# Fitting a nanobody to an aromatic patch with polar borders

How does a binder cover greasy side chains without stranding the polar groups beside them? Burying hydrocarbon pays, but a charge or hydrogen-bonding group stripped of water needs a new partner. The site on this bacterial nuclear transport factor 2 family protein poses both problems, mixing aromatic rings with charged residues and exposed backbone.

Every structure here is generated by a model, and every effect on binding is predicted from those structures rather than measured.

Target sequence: MQPEEIRAIIKQAGDAWVKEDAEAFASLFGQEGEFIVPGNRWVGRDTIRDVAEGFFKSYSNIKVEIKQIIIEGDRAAVEWYWEDREDATNRLNRADDAIVIEFKNDQIVRFREYIDTQTWGG

Starting nanobody: EVQLVESGGGLVQPGGSLRLSCAASGFTIRYAVIAWFRQAPGKEREGVSGIDPFDGTTYYADSVKGRFTISSDNAKNTVYLQMNSLRPEDTAVYYCARADGHVDDYLDPDEYDYWGKGTLVTVSS

Predicted starting complex, target first:
């Protein structure tokens, strides 16, 4: 893939979270794509869509700021800033994320998030 | 190191209430599936309730629906089980457990890879 295509998909992923658009996020993945966070892993486009839909039922006011994208072939590393609000408590959550992304056939096959747990919850 | 530490067990009269806590360390519960299991003497371990804090999903065994409530506090990295209207048949060691991935059956112990040591709940007059 060309670097500009990779950057566009990464921006679309961030925008999907900000717009609370689970289908837009899931559509970036291959049919057997992996979405990985600390302590959990989801496989397949339909599962990823359902997980994102569930997240949006409990969390809102999502902000994403892409700080850096490093690209090597069909792989990327992304640093982005994340904010959300827990609807039940009105608690604001902030995190610094590093994301390692693998691409195949112009689709995400692996989207692995490393989340700084020291900034989590507080 | 992943750790799960249960607390809040004790002796309670029928009809009483207890709140169990599961304090997690070595991971953040926001992204993990956490469940409560229980084991009475001479019986197999059975699922009680499960929660996925990421998407807000909760599950309950039929025997506890309407009496027990599972919840999470992501800031304290802790899952709770509020047990109301307790019965003698609720007497058991209660365990919390964490799954390492997607869970198809929240109440199946084979889906869970990390376990606490348990806390004893005794319901008797």
């Amino acid at each position: 893939m060309q670097p500009e295509e990779i950057r566009a998909i990464i921006k679309q992923a961030g925008d999907a979270w900000v717009k609370e658009d689970a289908e837009a996020f899931a559509s970036l993945f291959g049919q057997e794509g992996e979405f990985i966070v600390p302590g959990n892993r989801w496989v397949g486009r339909d599962t990823i869509r359902d997980v994102a839909e569930g997240f949006f039922k409990s969390y809102s006011n999502i902000k994403v700021e892409i700080k850096q994208i490093i690209i090597e072939g069909d792989r990327a590393a992304v640093e982005w800033y994340w904010e959300d609000r827990e609807d039940a408590t009105n608690r604001l959550n902030r995190a610094d994320d590093a994301i390692v992304i693998e691409f195949k056939n112009d689709q995400i096959v692996r989207f692995r998030e490393y989340i700084d747990t020291q900034t989590w919850g507080g | 190191e992943v750790q799960l530490v249960e607390s809040g067990g004790g002796l309670v009269q029928p009809g009483g209430s207890l709140r169990l806590s599961c304090a997690a360390s070595g991971f953040t519960i926001r992204y993990a599936v956490i469940a409560w299991f229980r084991q009475a003497p001479g019986k197999e371990r059975e699922g009680v309730s499960g929660i996925d804090p990421f998407d807000g999903t909760t599950y309950y065994a039929d025997s506890v629906k309407g009496r027990f409530t599972i919840s999470s506090d992501n800031a304290k990295n802790t899952v709770y089980l509020q047990m109301n209207s307790l019965r003698p048949e609720d007497t058991a060691v209660y365990y919390c457990a964490r799954a390492d991935g997607h869970v198809d059956d929240y109440l199946d112990p084979d889906e869970y890879d990390y376990w606490g040591k348990g806390t004893l709940v005794t319901v008797s007059s």

Residues are numbered sequentially along each chain, not by an antibody scheme. Target residues are labelled as such, and all others belong to the nanobody.

At the start, CDR1 places Arg30 beside target Asp84 and Tyr31 against target Val37. In CDR2, Phe54 sits among target Trp42, Val51 and Phe55, while His102 in CDR3 meets target Asn40 and Trp42. Each round alters the running best, initially this design, and is compared with it.

## The CDR1 side

Round 1 tries p.Arg30Lys/p.Ala32Phe, and predicted binding is reduced. Arg30 forms a salt bridge with target Asp84 and lies against target Phe55, Tyr59 and Trp120, while Ala32 only grazes target Gly39 and Asn40. Lysine keeps the charge without the flat guanidinium group, and phenylalanine adds bulk. Either could matter, but the variant cannot be placed reliably.

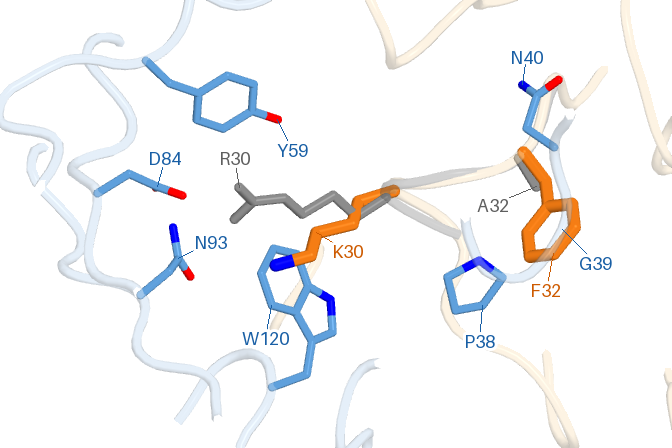
The p.Arg30Lys/p.Ala32Phe variant laid onto the earlier pose near target Asn40, Tyr59 and Asp84, with old side chains gray, new ones orange and target residues blue. Dashes in these pictures mark polar contacts in a single prediction; a bond that most other predictions lack is treated as absent in the text.

In round 2, p.Arg30Met/p.Tyr31Met gives a poorer predicted binder. Tyr31 rests on target Val37, Pro38 and Ile115 and makes a backbone hydrogen bond to target Asn40. Methionine supplies neither its ring nor the charge of Arg30, though the uncertain pose leaves the cause open. The starting design remains the running best.

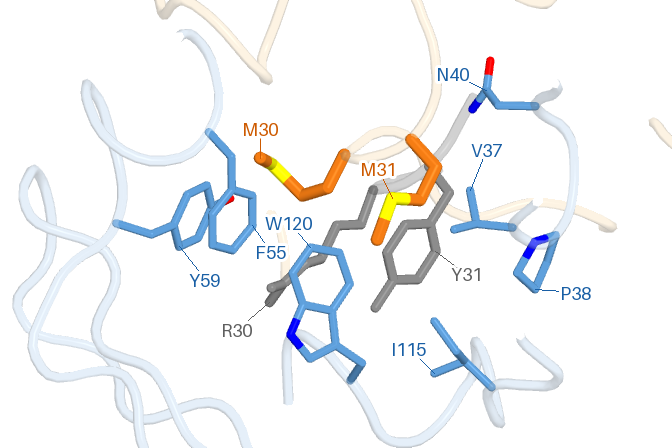
The p.Arg30Met/p.Tyr31Met replacements with target Val37, Pro38, Phe55 and Tyr59.

## The target's helix and strand edge

Round 3 brings p.Asp55Ile/p.Gly101Glu, which is computed to be favorable and becomes the running best. Asp55 touched only target Gly54, whereas isoleucine also reaches target Val51 on the same helix. Glu101 turns a glancing contact into packing and a salt bridge with target Arg41, and His102 gains a hydrogen bond to target Trp42. These gains seem to outweigh lost contacts between Arg30 and target Phe55, and between the framework and target Arg91.

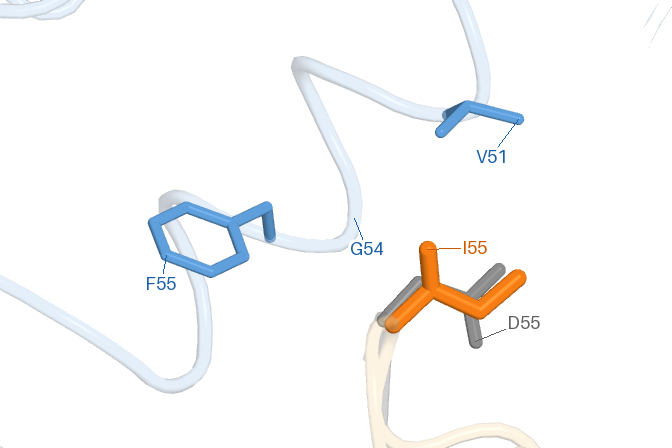
The p.Asp55Ile replacement beside target Val51, Gly54 and Phe55.

With p.Val33Thr/p.His102Asn in round 4, predicted binding is improved, and both are kept. Threonine's hydroxyl gives position 33 a hydrogen bond to target Asn40, which valine merely brushed. Asn102 retains histidine's backbone hydrogen bonds with target Asn40 and Arg41. It still leans on target Trp42 but loses the hydrogen bond to it. Neither replacement can be credited alone.

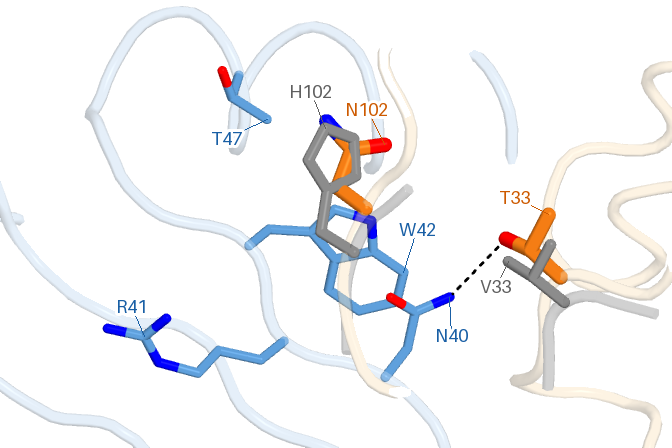
The p.Val33Thr/p.His102Asn replacements with target Asn40, Arg41 and Trp42.

Round 5 introduces p.Asp52Leu/p.Pro53Ser, a better predicted binder and the new running best. Leu52 skims target Asn40 and Trp42, and Ser53 preserves proline's backbone hydrogen bond to target Tyr59. Asn102 gains a hydrogen bond to target Trp42 as Thr33 loses its own to target Asn40. The contacts explain little, although removing a charge near the interface may help.

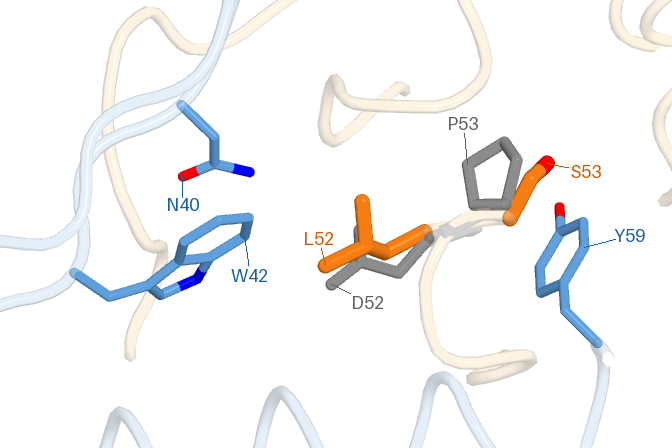
The p.Asp52Leu/p.Pro53Ser replacements near target Asn40, Trp42 and Tyr59.

## Around target Trp42 and Arg41

Round 6 combines p.Tyr31Asp/p.Phe54Trp/p.Asn102Ser and is predicted to be strongly deleterious. Trp54 extends phenylalanine's contacts to target Phe35 and Val37 and hydrogen-bonds to the backbone of target Val51. However, Asp31 loses target Ile115 and puts a charge against target Val37. Ser102 trades the hydrogen bond to target Trp42 for one to the backbone of target Arg41. Those costs may mask any benefit from the larger ring.

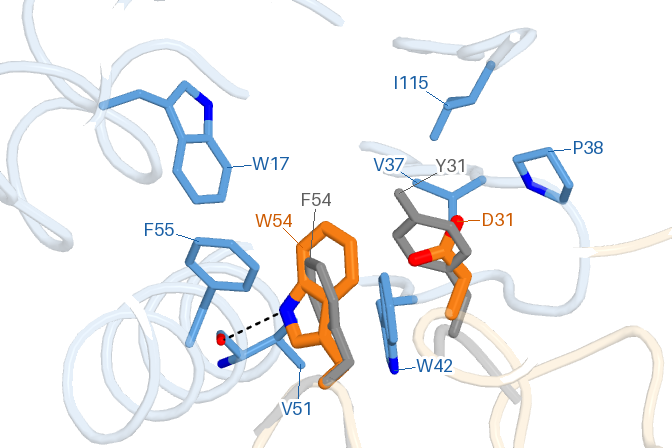
The p.Tyr31Asp and p.Phe54Trp replacements among target Val37, Trp42, Phe55 and Ile115.

For p.Ile55Pro/p.Glu101Gly in round 7, predicted binding is sharply reduced. No dependable pose emerges. Glycine cannot form the salt bridge with target Arg41, and proline may distort the loop where isoleucine covered target Val51 and Gly54.

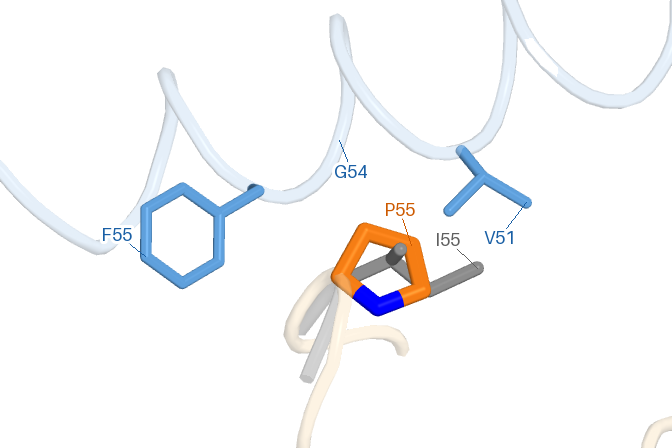
The p.Ile55Pro replacement beside target Val51, Gly54 and Phe55.

The pair in round 8, p.Asp100Glu/p.Asn102Thr, is computed to be unfavorable. Glu100 stays peripheral, just reaching target Gly39. Thr102 hydrogen-bonds to target Asn40 and Arg41 but gives up target Trp42 and the backbone-to-backbone pairing. The unchanged Glu101 also loses target Arg41, suggesting that CDR3 shifts. A regained salt bridge from framework Asp73 to target Arg91 apparently fails to compensate.

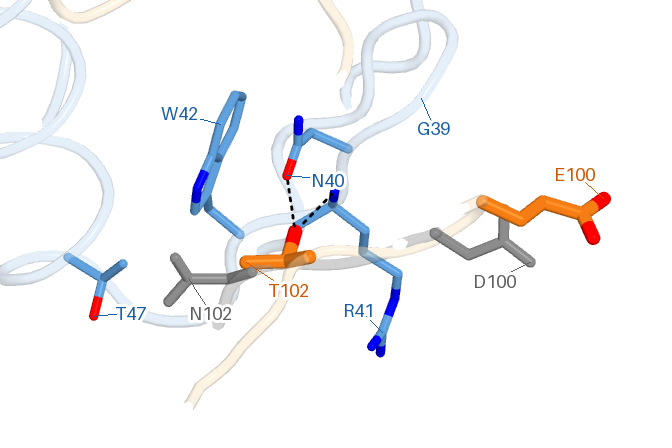
The p.Asp100Glu/p.Asn102Thr replacements with target Gly39, Asn40, Arg41 and Trp42.

Round 9 tests p.Leu52Glu/p.Ile55Val and yields a much poorer predicted binder. Val55 covers target Val51 and Gly54 just as isoleucine did. Glu52 makes no lasting contact where leucine skimmed target Asn40 and Trp42, and Asn102 loses its hydrogen bond to target Trp42. The new charge is the likelier cause.

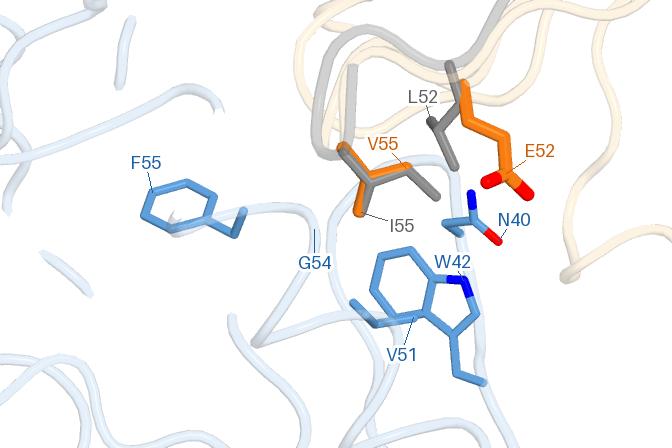
The p.Leu52Glu/p.Ile55Val replacements with target Trp42, Val51 and Gly54.

In round 10, p.Thr33Asn/p.Arg98Tyr is predicted to be highly deleterious. Asn33 gains a hydrogen bond to target Asn40, and CDR1 picks up some packing, while Tyr98 loses arginine's faint touch on target Gly39. Meanwhile Glu101 parts from target Arg41, and Asn102 loses its backbone hydrogen bond to target Asn40. Arg98 may help hold CDR3 in shape. The round 5 design is still the running best.

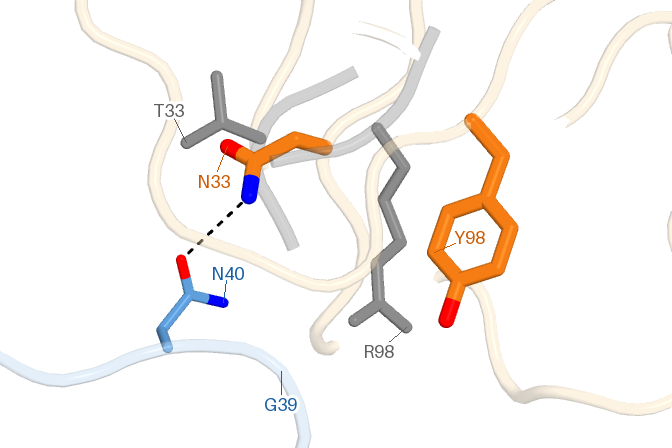
The p.Thr33Asn/p.Arg98Tyr replacements near target Gly39 and Asn40.

## The aromatic and charged contacts

Round 11 makes p.Tyr31Lys/p.Phe54Leu, and predicted binding is greatly reduced. Both rings disappear, one from target Val37 and Ile115, the other from target Trp42, Val51 and Phe55. Lysine is charged and leucine offers less surface, so either might fit poorly, but the variant's placement is too uncertain to tell.

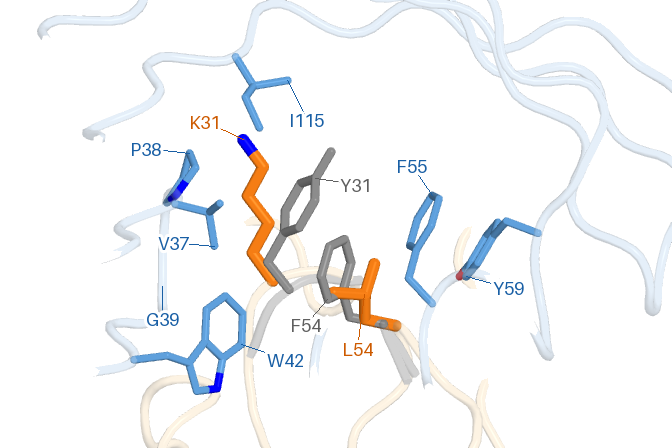
The p.Tyr31Lys/p.Phe54Leu variant laid onto the earlier pose beside target Val37, Trp42, Phe55 and Ile115.

Next, round 12 tries p.Arg30Thr/p.Glu101Ile, which is computed to be very unfavorable. Neither new side chain is charged, ruling out the salt bridges from position 30 to target Asp84 and from position 101 to target Arg41. That is a plausible cause, though there is no trustworthy pose to inspect.

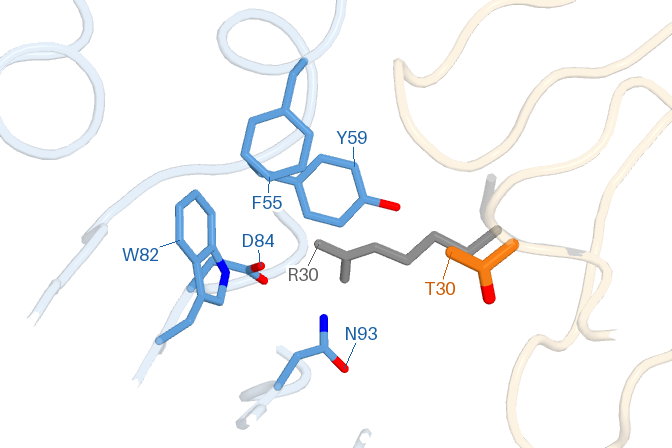
The p.Arg30Thr replacement near target Phe55, Tyr59 and Asp84.

The round 13 variant, p.Thr33Tyr/p.Phe54Glu, is a far poorer predicted binder. Its position on the target is unresolved. Glutamate would bring a carboxylate into the hydrophobic group of target Trp42, Val51 and Phe55, while tyrosine might crowd target Asn40, which threonine only brushed.

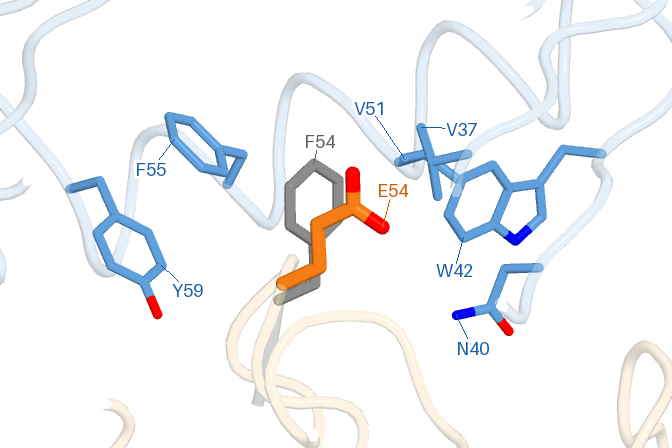
The p.Phe54Glu replacement among target Trp42, Val51 and Phe55.

With p.Asp100Ala/p.Glu101Asp in round 14, predicted binding is markedly reduced. Ala100 loses aspartate's light contacts with target Gly39, Asn40 and Arg41. Asp101 keeps the negative charge but, one carbon shorter, forms no salt bridge with target Arg41. Asn102 loses its backbone pairing with that residue too. Reach seems to matter as well as charge.

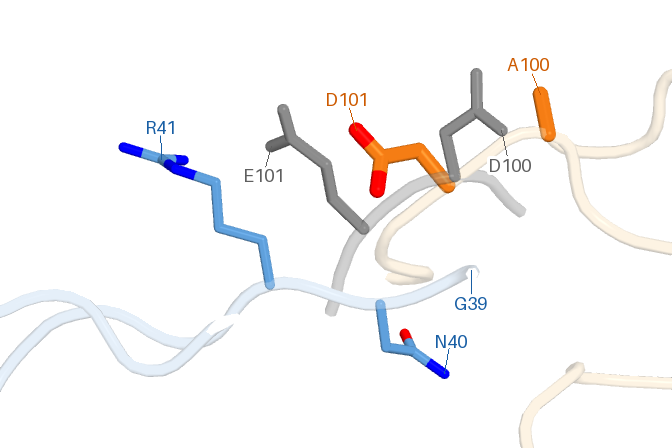
The p.Asp100Ala/p.Glu101Asp replacements beside target Gly39, Asn40 and Arg41.

## CDR2 and the surrounding loops

Round 15 applies p.Ile29Val/p.Ile55Val/p.Asp113Ala, which is predicted to be beneficial and becomes the running best. Val55 keeps isoleucine's contacts with target Val51 and Gly54. Positions 29 and 113 make no sustained contact before or after, so the contacts do not explain the gain. Valine's presence here does strengthen the suspicion against Glu52 in round 9.

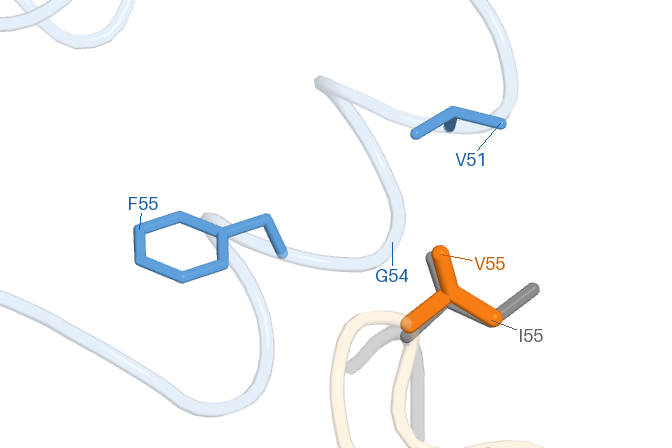
The p.Ile55Val replacement against target Val51, Gly54 and Phe55.

In round 16, p.Leu52Ala/p.Asp100Thr is computed to be strongly unfavorable. Ala52 no longer reaches target Asn40 or Trp42, and Thr100 grazes target Gly39 and Asn40 but misses Arg41. Such small changes hardly account for the result, and the original side chains may be supporting their loops.

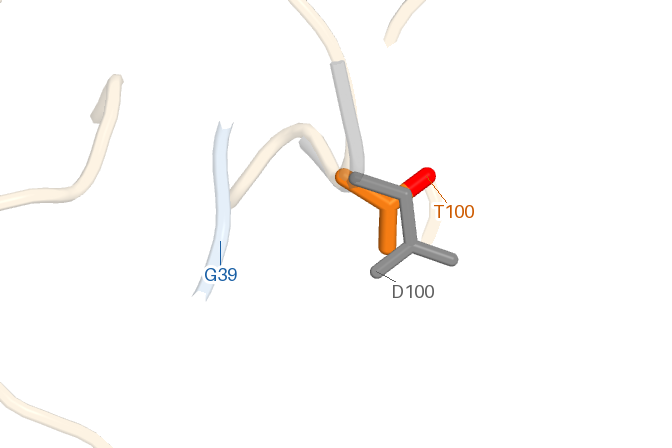
The p.Asp100Thr replacement near target Gly39.

Round 17 substitutes p.Tyr31Ile/p.Phe54Ile, giving a much poorer predicted binder. Ile31 exchanges target Ile115 and Thr117 for target Pro38 and Trp120. Ile54 stays against target Phe55 and gains a backbone hydrogen bond with it, but loses target Trp42 and Val51. Ser53 also loses its bond to target Tyr59. Hydrophobicity alone appears insufficient to replace both rings.

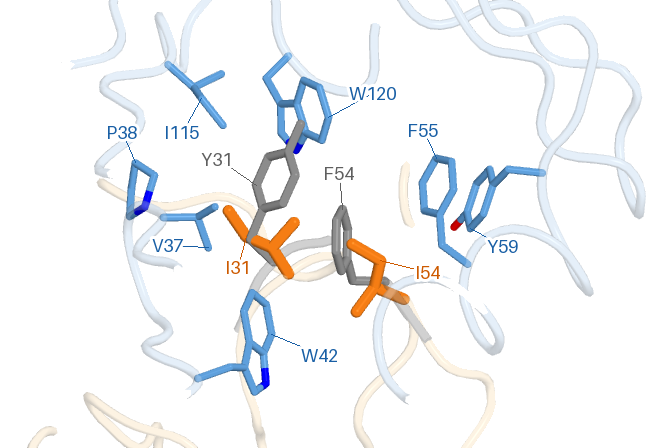
The p.Tyr31Ile/p.Phe54Ile replacements with target Val37, Trp42, Phe55 and Ile115.

Round 18 pairs p.Leu52Gln/p.Ser53Arg, and predicted binding is greatly reduced. Gln52 skims the same residues as leucine. Arg53 keeps the backbone hydrogen bond to target Tyr59 and adds a salt bridge with target Glu86, while Arg30 reaches target Asn93 and Thr33 bonds to target Asn40. These gains leave the result unexplained, though burying polar groups may cost more than they return.

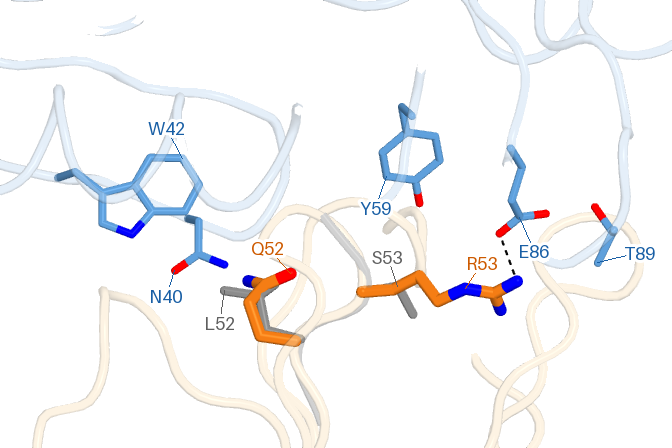
The p.Leu52Gln/p.Ser53Arg replacements near target Trp42, Tyr59 and Glu86.

## What the target asks of a binder

The overall best is the round 15 design, which is a far better predicted binder than the start and has a confidently modelled interface. It carries p.Ile29Val/p.Val33Thr/p.Asp52Leu/p.Pro53Ser/p.Asp55Val/p.Gly101Glu/p.His102Asn/p.Asp113Ala.

Its sequence: EVQLVESGGGLVQPGGSLRLSCAASGFTVRYATIAWFRQAPGKEREGVSGILSFVGTTYYADSVKGRFTISSDNAKNTVYLQMNSLRPEDTAVYYCARADENVDDYLDPDEYAYWGKGTLVTVSS

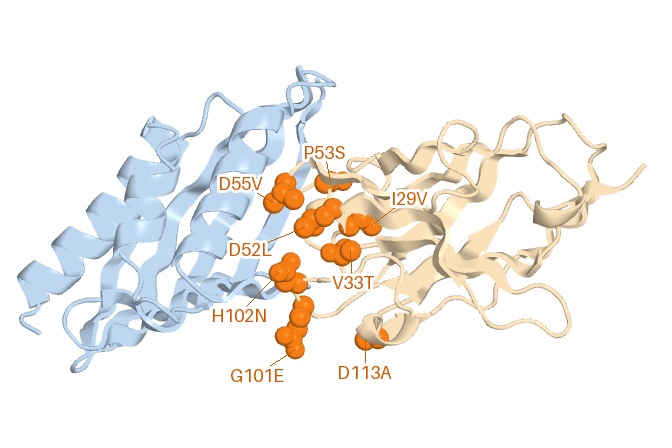
The whole final complex, with the target pale blue, the nanobody pale orange and side chains that differ from the start as orange spheres.

Because replacements always come in groups, preferences at single positions are inferences. The predictions favor aromatic rings at two sites: Tyr31 against target Val37, Ile115 and Thr117, and Phe54 among target Trp42, Val51 and Phe55. Beside them, they favor a branched hydrophobic residue at 55, over target Val51 and Gly54, and leucine at 52.

Around this patch, they favor long charged side chains, with Arg30 reaching target Asp84 and Glu101 reaching target Arg41. Asn102 suits the strand edge, hydrogen-bonding with target Asn40, Arg41 and Trp42. The small Ser53 keeps a backbone bond to target Tyr59, while framework Asn74 and Ala75 meet target Glu86 and Arg91.

The predictions argue against replacing the rings with charged or aliphatic residues, shortening the salt-bridging side chains, or disturbing Leu52, Arg98 and Asp100, however little they touch the target. An extra hydrogen bond or salt bridge is no guarantee of better predicted binding, especially when established contacts are lost along the way.